Target, ribosome-binding factor A from a Bdellovibrionales bacterium: MAGPNRRILRVEKELRQLIAGYLTTGLKEPLMGLASVTRVQVSPDLRHGKVFVSIIGDQANRDDDWSLLEEQLPEIQRHVGRQLKMKYTPKVQLILDTSAEYADKIERMLAEVQKTGRSLAVEEDGDED

Starting binder, a nanobody (VHH), numbered sequentially: QVQLQESGGGLVQAGGSLRLSCAASERTFRIPNAGWFRQAPGREREFLAQINVRGGRTYYAESVKDRTTISRDNAKNTVYLEMNNLNADDTGIYFCAAQVLIGPDSGDTDVYWGQGTQVTVSS

Co-folded model of the target and the binder:
């Protein structure tokens, strides 16, 4: 279990980095929002990869942005194939992640600005280090 | 850690213009893709504009398209928002958000937000 787990985790990390890089510099059509890879899940046989993507922006534009991203999946897949040094490149499936994490972050920033204009310190979260 | 800093906010007269800047905390951090957003109290966050490094592509929300320009200066690692013909409805906190490249072998997989800058349009 440790060996297959390590290998899966390494491939997930590489896939995340390659796709995040592509979302940052490689898209042919800009999105109205900003895409972020939030999670990657690779199958035990390393043949399939689920890539979870959130899009930060107006909710009304999310469907259009998602369609643009899905249209570019073949190019993303080719990019992964060129860069990932594996016998078989994992087949990528993009999955929309609708997490509200960034909405919460904006609300906290607005509250801090209203109070002072201070360092946000983010100590409000209390980092559970 | 990547930090973004907005500047250029403040009080502006109606009919006037604003020019906001968004810069990364370190010069080695590149900002290939960035967007500008704003929010007024009691209203939802509004997308304004986006710039993509590939092809220099820009996209604008229809509500501000005719009076808004997003641009970048790669030498200064800075993204700008210019907006003309301001009115009271433009009052709010303006935020930049960006995808950031930190090193040659890894991109940051997150979107970073600036702290926001207040813009107030006097009538």

The site spanned the target's helical face from Q17 to T25, a loop carrying P30 to G33, the L34 to V37 strand and a patch around I56 to N61. Initially, binder CDR1 met the helix, CDR2 the loop, and CDR3 the helix and strand, while framework aromatics covered the patch. All structures and outcomes were computed, with no experiment behind them. Each trial modified the best design so far, the template.

## Trial 1

N33->G/L101->N/S106->N greatly weakened predicted binding. Binder N33 had hydrogen-bonded to the target's T24 backbone, and binder L101 had rested against target T24 and T25. The variant could not be placed reliably, and no single replacement could be blamed.

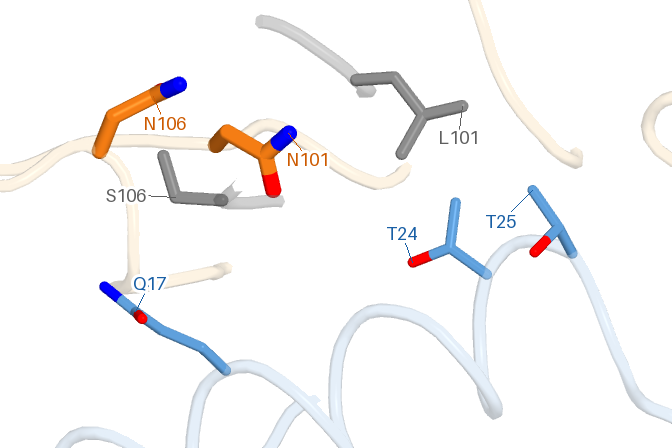
L101->N/S106->N overlaid on the template's pose near target Q17, T24 and T25, with old side chains gray, new ones orange and target residues blue. The close-ups each come from a single predicted structure, whose polar contacts are dashed; a bond that most other predictions lack is treated as absent in the text.

## Trial 2

With T109->I/V111->T, the binder was predicted to bind less strongly, and its placement became uncertain. Binder T109 had only grazed the helix, whereas V111 had nestled against target L34, S36 and I56. A hydroxyl may suit that largely nonpolar patch poorly, though neither replacement was isolated.

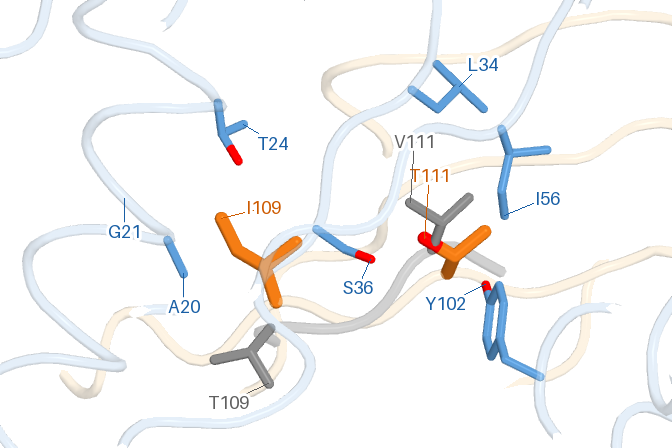
T109->I/V111->T with target A20, T24, L34, S36 and I56.

## Trial 3

The binder bearing A34->L/T109->W/D110->M fell far below the template in predicted binding. The original residues had lightly touched target L34, R16 and A20, and S36, respectively. Added bulk may have crowded the interface, but no dependable pose emerged to show it.

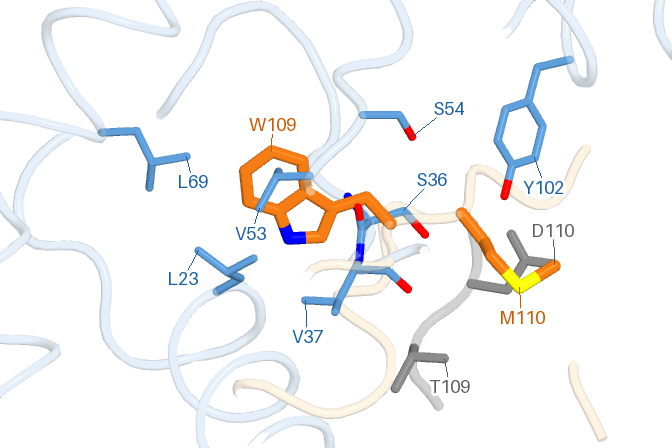
T109->W/D110->M overlaid on the template's pose near target L23, S36 and V37.

## Trial 4

Swapped into the template, G55->V boosted predicted binding and was kept. The CDR2 glycine had lacked a steady partner, while valine leaned against target P30. This nonpolar contact plausibly outweighed a lost hydrogen bond from binder Q50 to the target's G33 backbone.

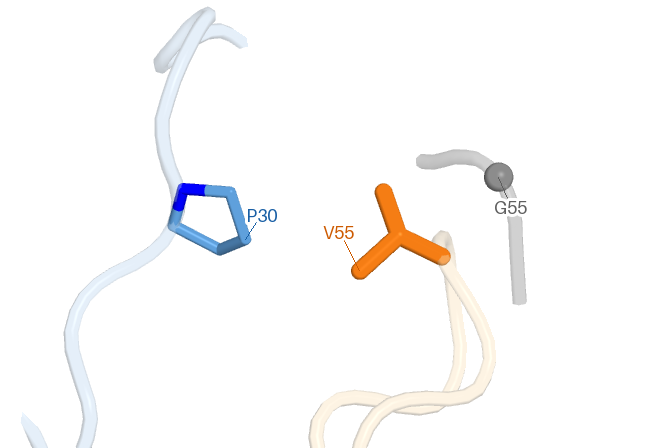
G55->V beside target P30.

## Trial 5

The consequence of R54->Y/G107->I was weaker predicted binding. Tyrosine kept arginine's packing against target T25 but not its backbone hydrogen bond. Isoleucine met target G21, the binder shifted, and its D110 lost a hydrogen bond to target S36. Either loss could have mattered.

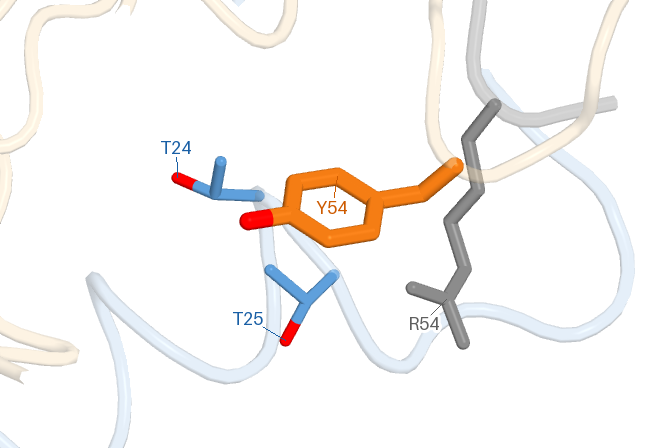
R54->Y beside target T24 and T25.

## Trial 6

Edited by D110->S, the binder was expected to hold the target less strongly. The CDR3 aspartate had formed a salt bridge with target R16 and a hydrogen bond with S36. Serine, shorter and uncharged, merely brushed S36 in a shifted pose, suggesting that the carboxylate mattered.

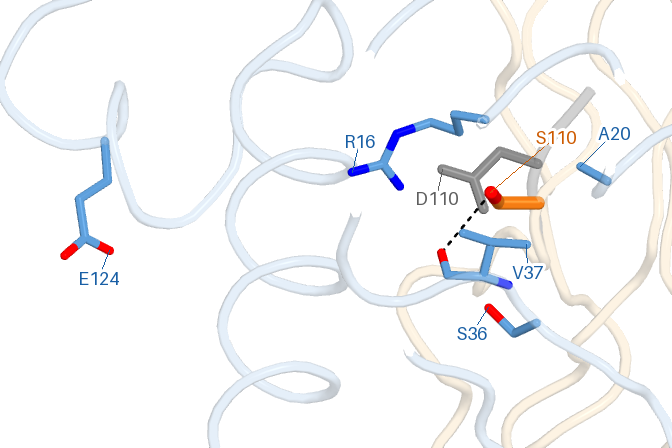
D110->S with target R16 and S36.

## Trial 7

The R57->Q/Y59->F/Q99->L variant greatly underperformed the template in the prediction and had no reliable pose. The replacements removed the groups behind a salt bridge to target E29, a hydrogen bond to D58 and another to the A35 backbone, respectively. Their separate costs were unresolved.

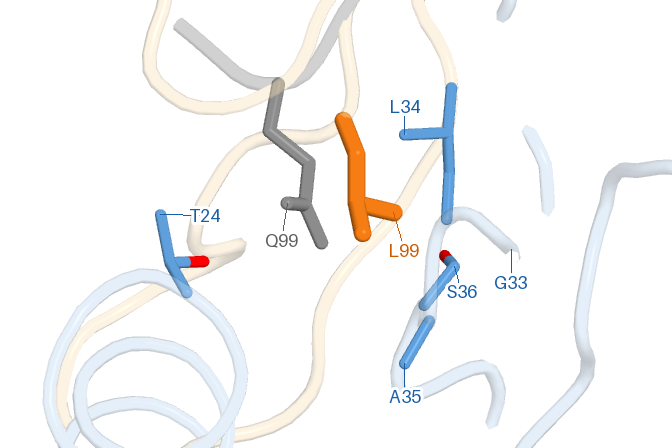
Q99->L overlaid on the template's pose near target T24, L34 and A35.

## Trial 8

Introducing N33->L/S106->G/Y112->F severely impaired modelled binding and left the pose uncertain. Of these binder residues, only N33 in CDR1 had made steady contact, against target L34. Leucine might have fitted poorly there, or glycine might have loosened CDR3.

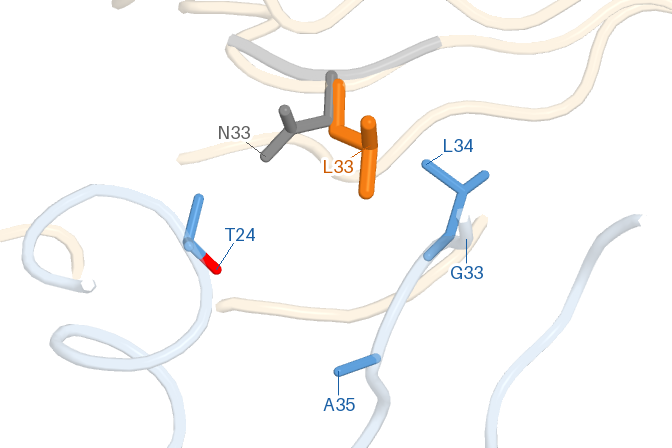
N33->L overlaid on the template's pose near target G33 and L34.

## Trial 9

Y112->F alone roughly preserved predicted binding and was not adopted. Neither ring engaged the target steadily from this CDR3 position, which pointed to the other two replacements as the source of the loss in trial 8.

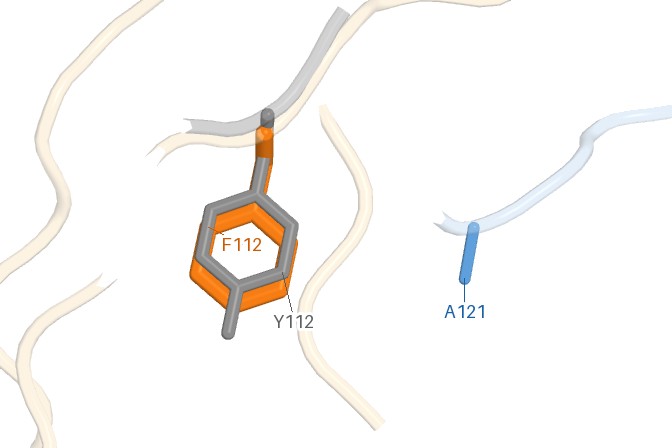
Y112->F with target A121.

## Trial 10

With T109->N, the binder was predicted to bind more strongly and became the template. The CDR3 threonine had hydrogen-bonded to target T24, whereas asparagine only skimmed A20, G21 and T24. The pose shifted, and binder N33 and N52 gained hydrogen bonds to the target backbone at G33 and L31, while binder Q99 and D110 lost theirs to target A35 and S36. The benefit may have come from this repositioning.

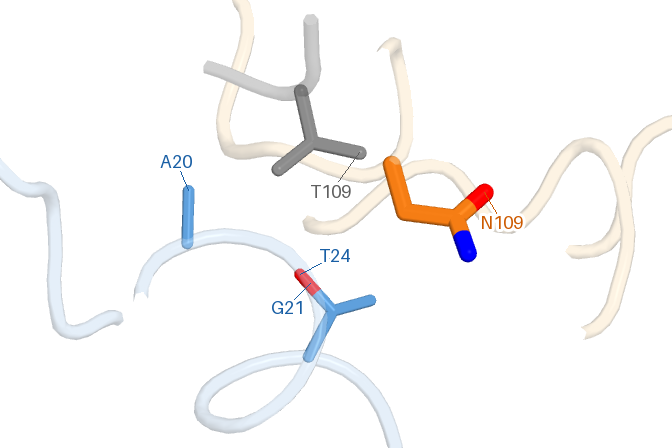
T109->N with target A20, G21 and T24.

## Trial 11

The binder bearing F29->S/P32->V/N33->Q outperformed the template in predicted binding, and all three CDR1 replacements were carried forward. Position 29 still lacked a partner, valine grazed target T24, and glutamine retained contact with target L34 but lost the G33 hydrogen bond. Binder Q99 regained target A35 and binder V111 met target I56, while binder N52 and V55 lost their loop contacts. This mixed exchange singled out no cause.

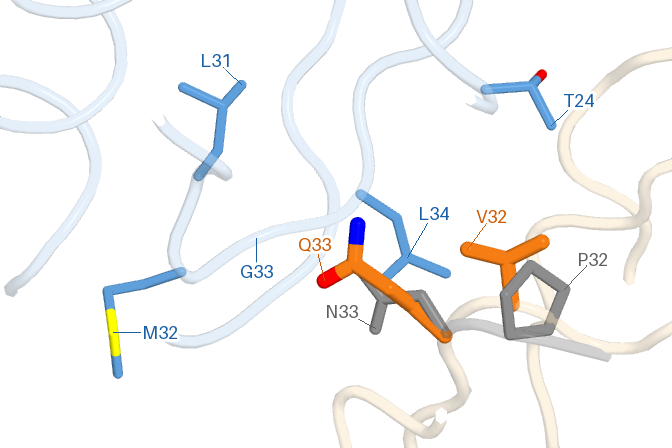
P32->V/N33->Q near target T24, G33 and L34, with the old binder overlaid on the new pose.

## Trial 12

Swapped in, L101->V/S106->I/G107->S left predicted binding about the same, so the template stayed. In a shifted pose, binder I106 took over the packing against target T24 and T25 that position 101 gave up, and binder S107 hydrogen-bonded to the target's Q17 backbone. Binder Q99 lost contacts, so gains and losses apparently balanced.

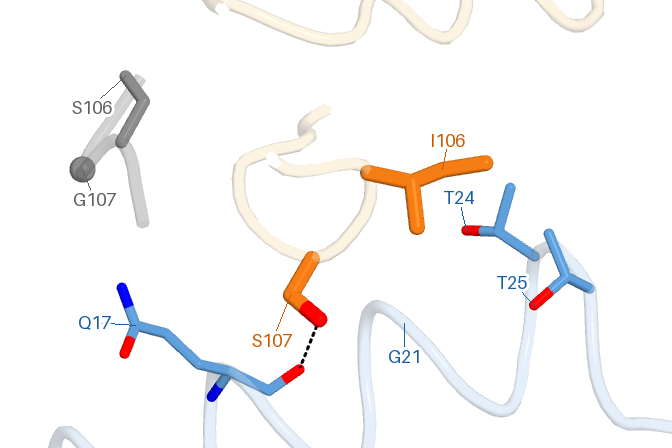
S106->I/G107->S near target Q17, T24 and T25, with the old binder overlaid on the new pose.

## Trial 13

Y59->H/S106->E essentially preserved computed binding and was not retained. Although the pose moved, the CDR2 histidine reproduced tyrosine's packing against target M32 and D58 and its hydrogen bonds to D58 and N61. Either polar ring seemed adequate. Binder position 106 remained unengaged.

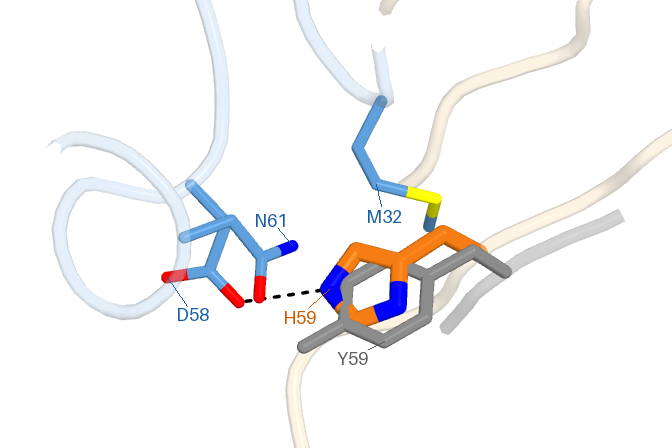
Y59->H with target M32, D58 and N61.

## Trial 14

Edited by Q99->V, the binder was predicted to bind far less strongly. Valine still lay against target T24 and L34 but could not make the CDR3 glutamine's hydrogen bonds to the target backbone at L23 and A35. Packing alone appeared insufficient here.

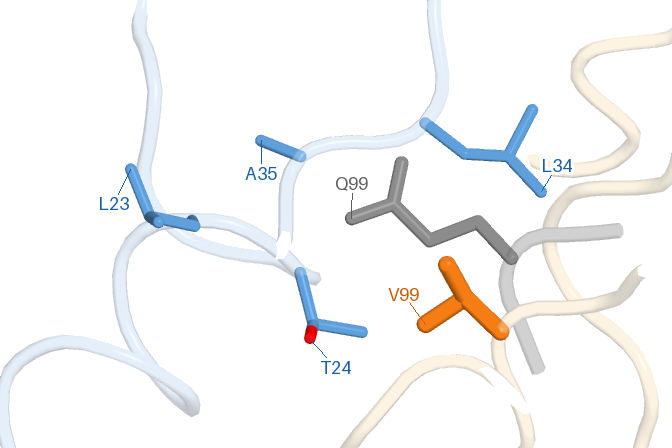
Q99->V with target L23, T24, L34 and A35.

## Trial 15

The I31->A/V32->Y/S106->G variant fell far short of the template in modelled binding. Among the originals, only binder V32 had even brushed target T24. With no trustworthy pose, the contacts did not explain the loss. S106->G had also appeared in trial 8, but was not isolated in either.

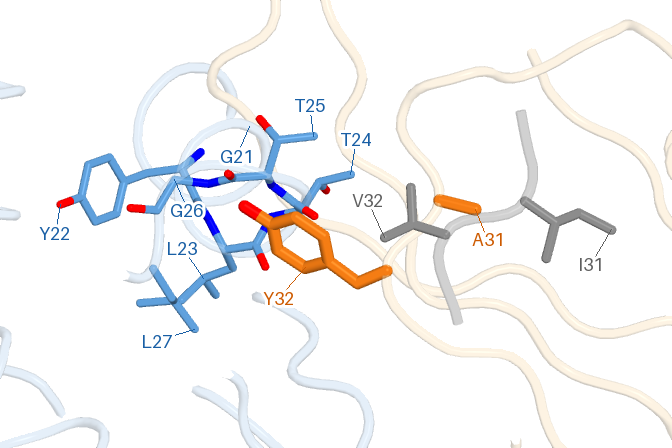
I31->A/V32->Y overlaid on the template's pose near target T24 and T25.

## Trial 16

Introducing Q50->E/D105->E boosted predicted binding, and both were kept. In CDR2, position 50 gave up its hydrogen bond to the target's M32 backbone and only grazed the loop, while binder Q33 gained bonds to the target backbone at L31, M32 and G33. In CDR3, previously unengaged position 105 bonded through its own backbone to target Q17. Any benefit from the glutamate side chains therefore seemed indirect.

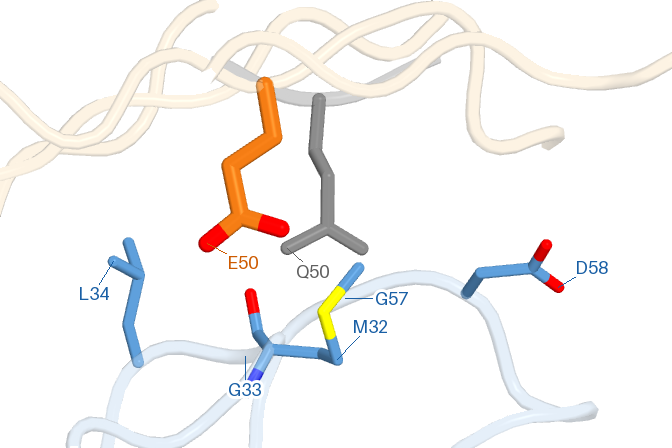
Q50->E with target M32, G33 and L34.

## Trial 17

The consequence of A97->G/E105->P/D110->A was much weaker predicted binding. Within CDR3, glycine lost a light touch on target I56, proline lost the backbone bond to Q17, and alanine lost the bond to S36. Binder L101 and V111 also shed packing. The result agreed with trial 6 without isolating D110.

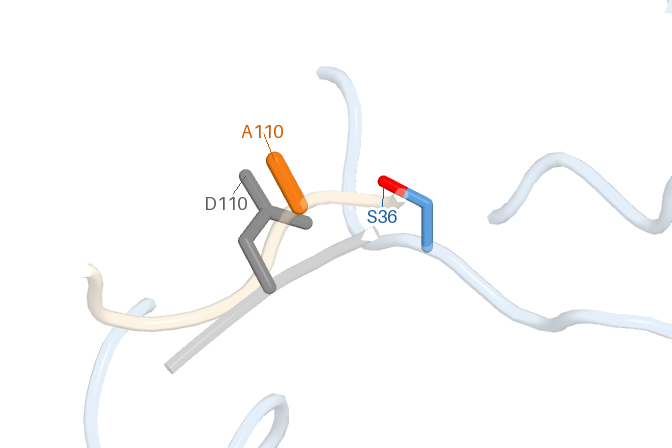
D110->A beside target S36, with the old binder overlaid on the new pose.

## Final design

The best design came from trial 16: QVQLQESGGGLVQAGGSLRLSCAASERTSRIVQAGWFRQAPGREREFLAEINVRVGRTYYAESVKDRTTISRDNAKNTVYLEMNNLNADDTGIYFCAAQVLIGPESGDNDVYWGQGTQVTVSS

It carried F29->S/P32->V/N33->Q/Q50->E/G55->V/D105->E/T109->N. Its predicted binding was far better than the start's, with a confidently modelled interface.

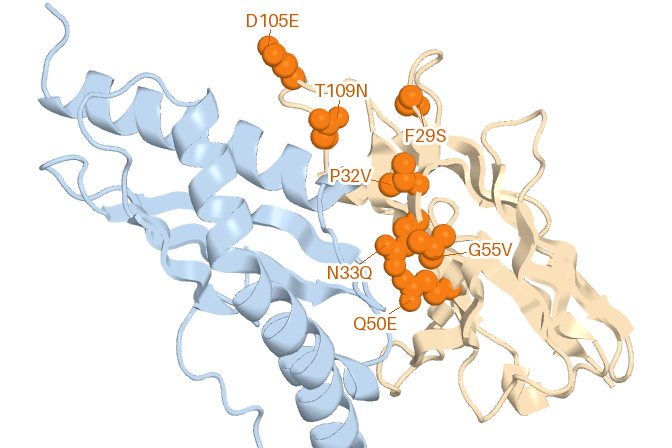
The final complex, with the target pale blue, the binder pale orange and side chains differing from the start as orange spheres.

## What the target wanted

The predictions favored polar side chains reaching the target's exposed backbone: binder Q99 at target A35, the clearest case, and binder Q33 along target L31 to G33. They also favored aspartate at binder 110 near target S36, asparagine over threonine at binder 109, and a hydrogen-bonding ring at binder 59, facing target D58 and N61.

Nonpolar packing surrounded these bonds. Binder V55 covered target P30, binder L101 covered target T24 and T25, and binder V111 met target L34 and I56. Framework F37, F47 and W113 lay over target I56 to D58 but were never varied.

The predictions argued against trading the binder's Q99 amide for a nonpolar group or removing its D110 carboxylate. More tentatively, since the evidence came from combined replacements, they disfavored glycine or leucine at binder 33, bulky residues at 32, 34 or 109, glycine at 106 and a polar residue at 111.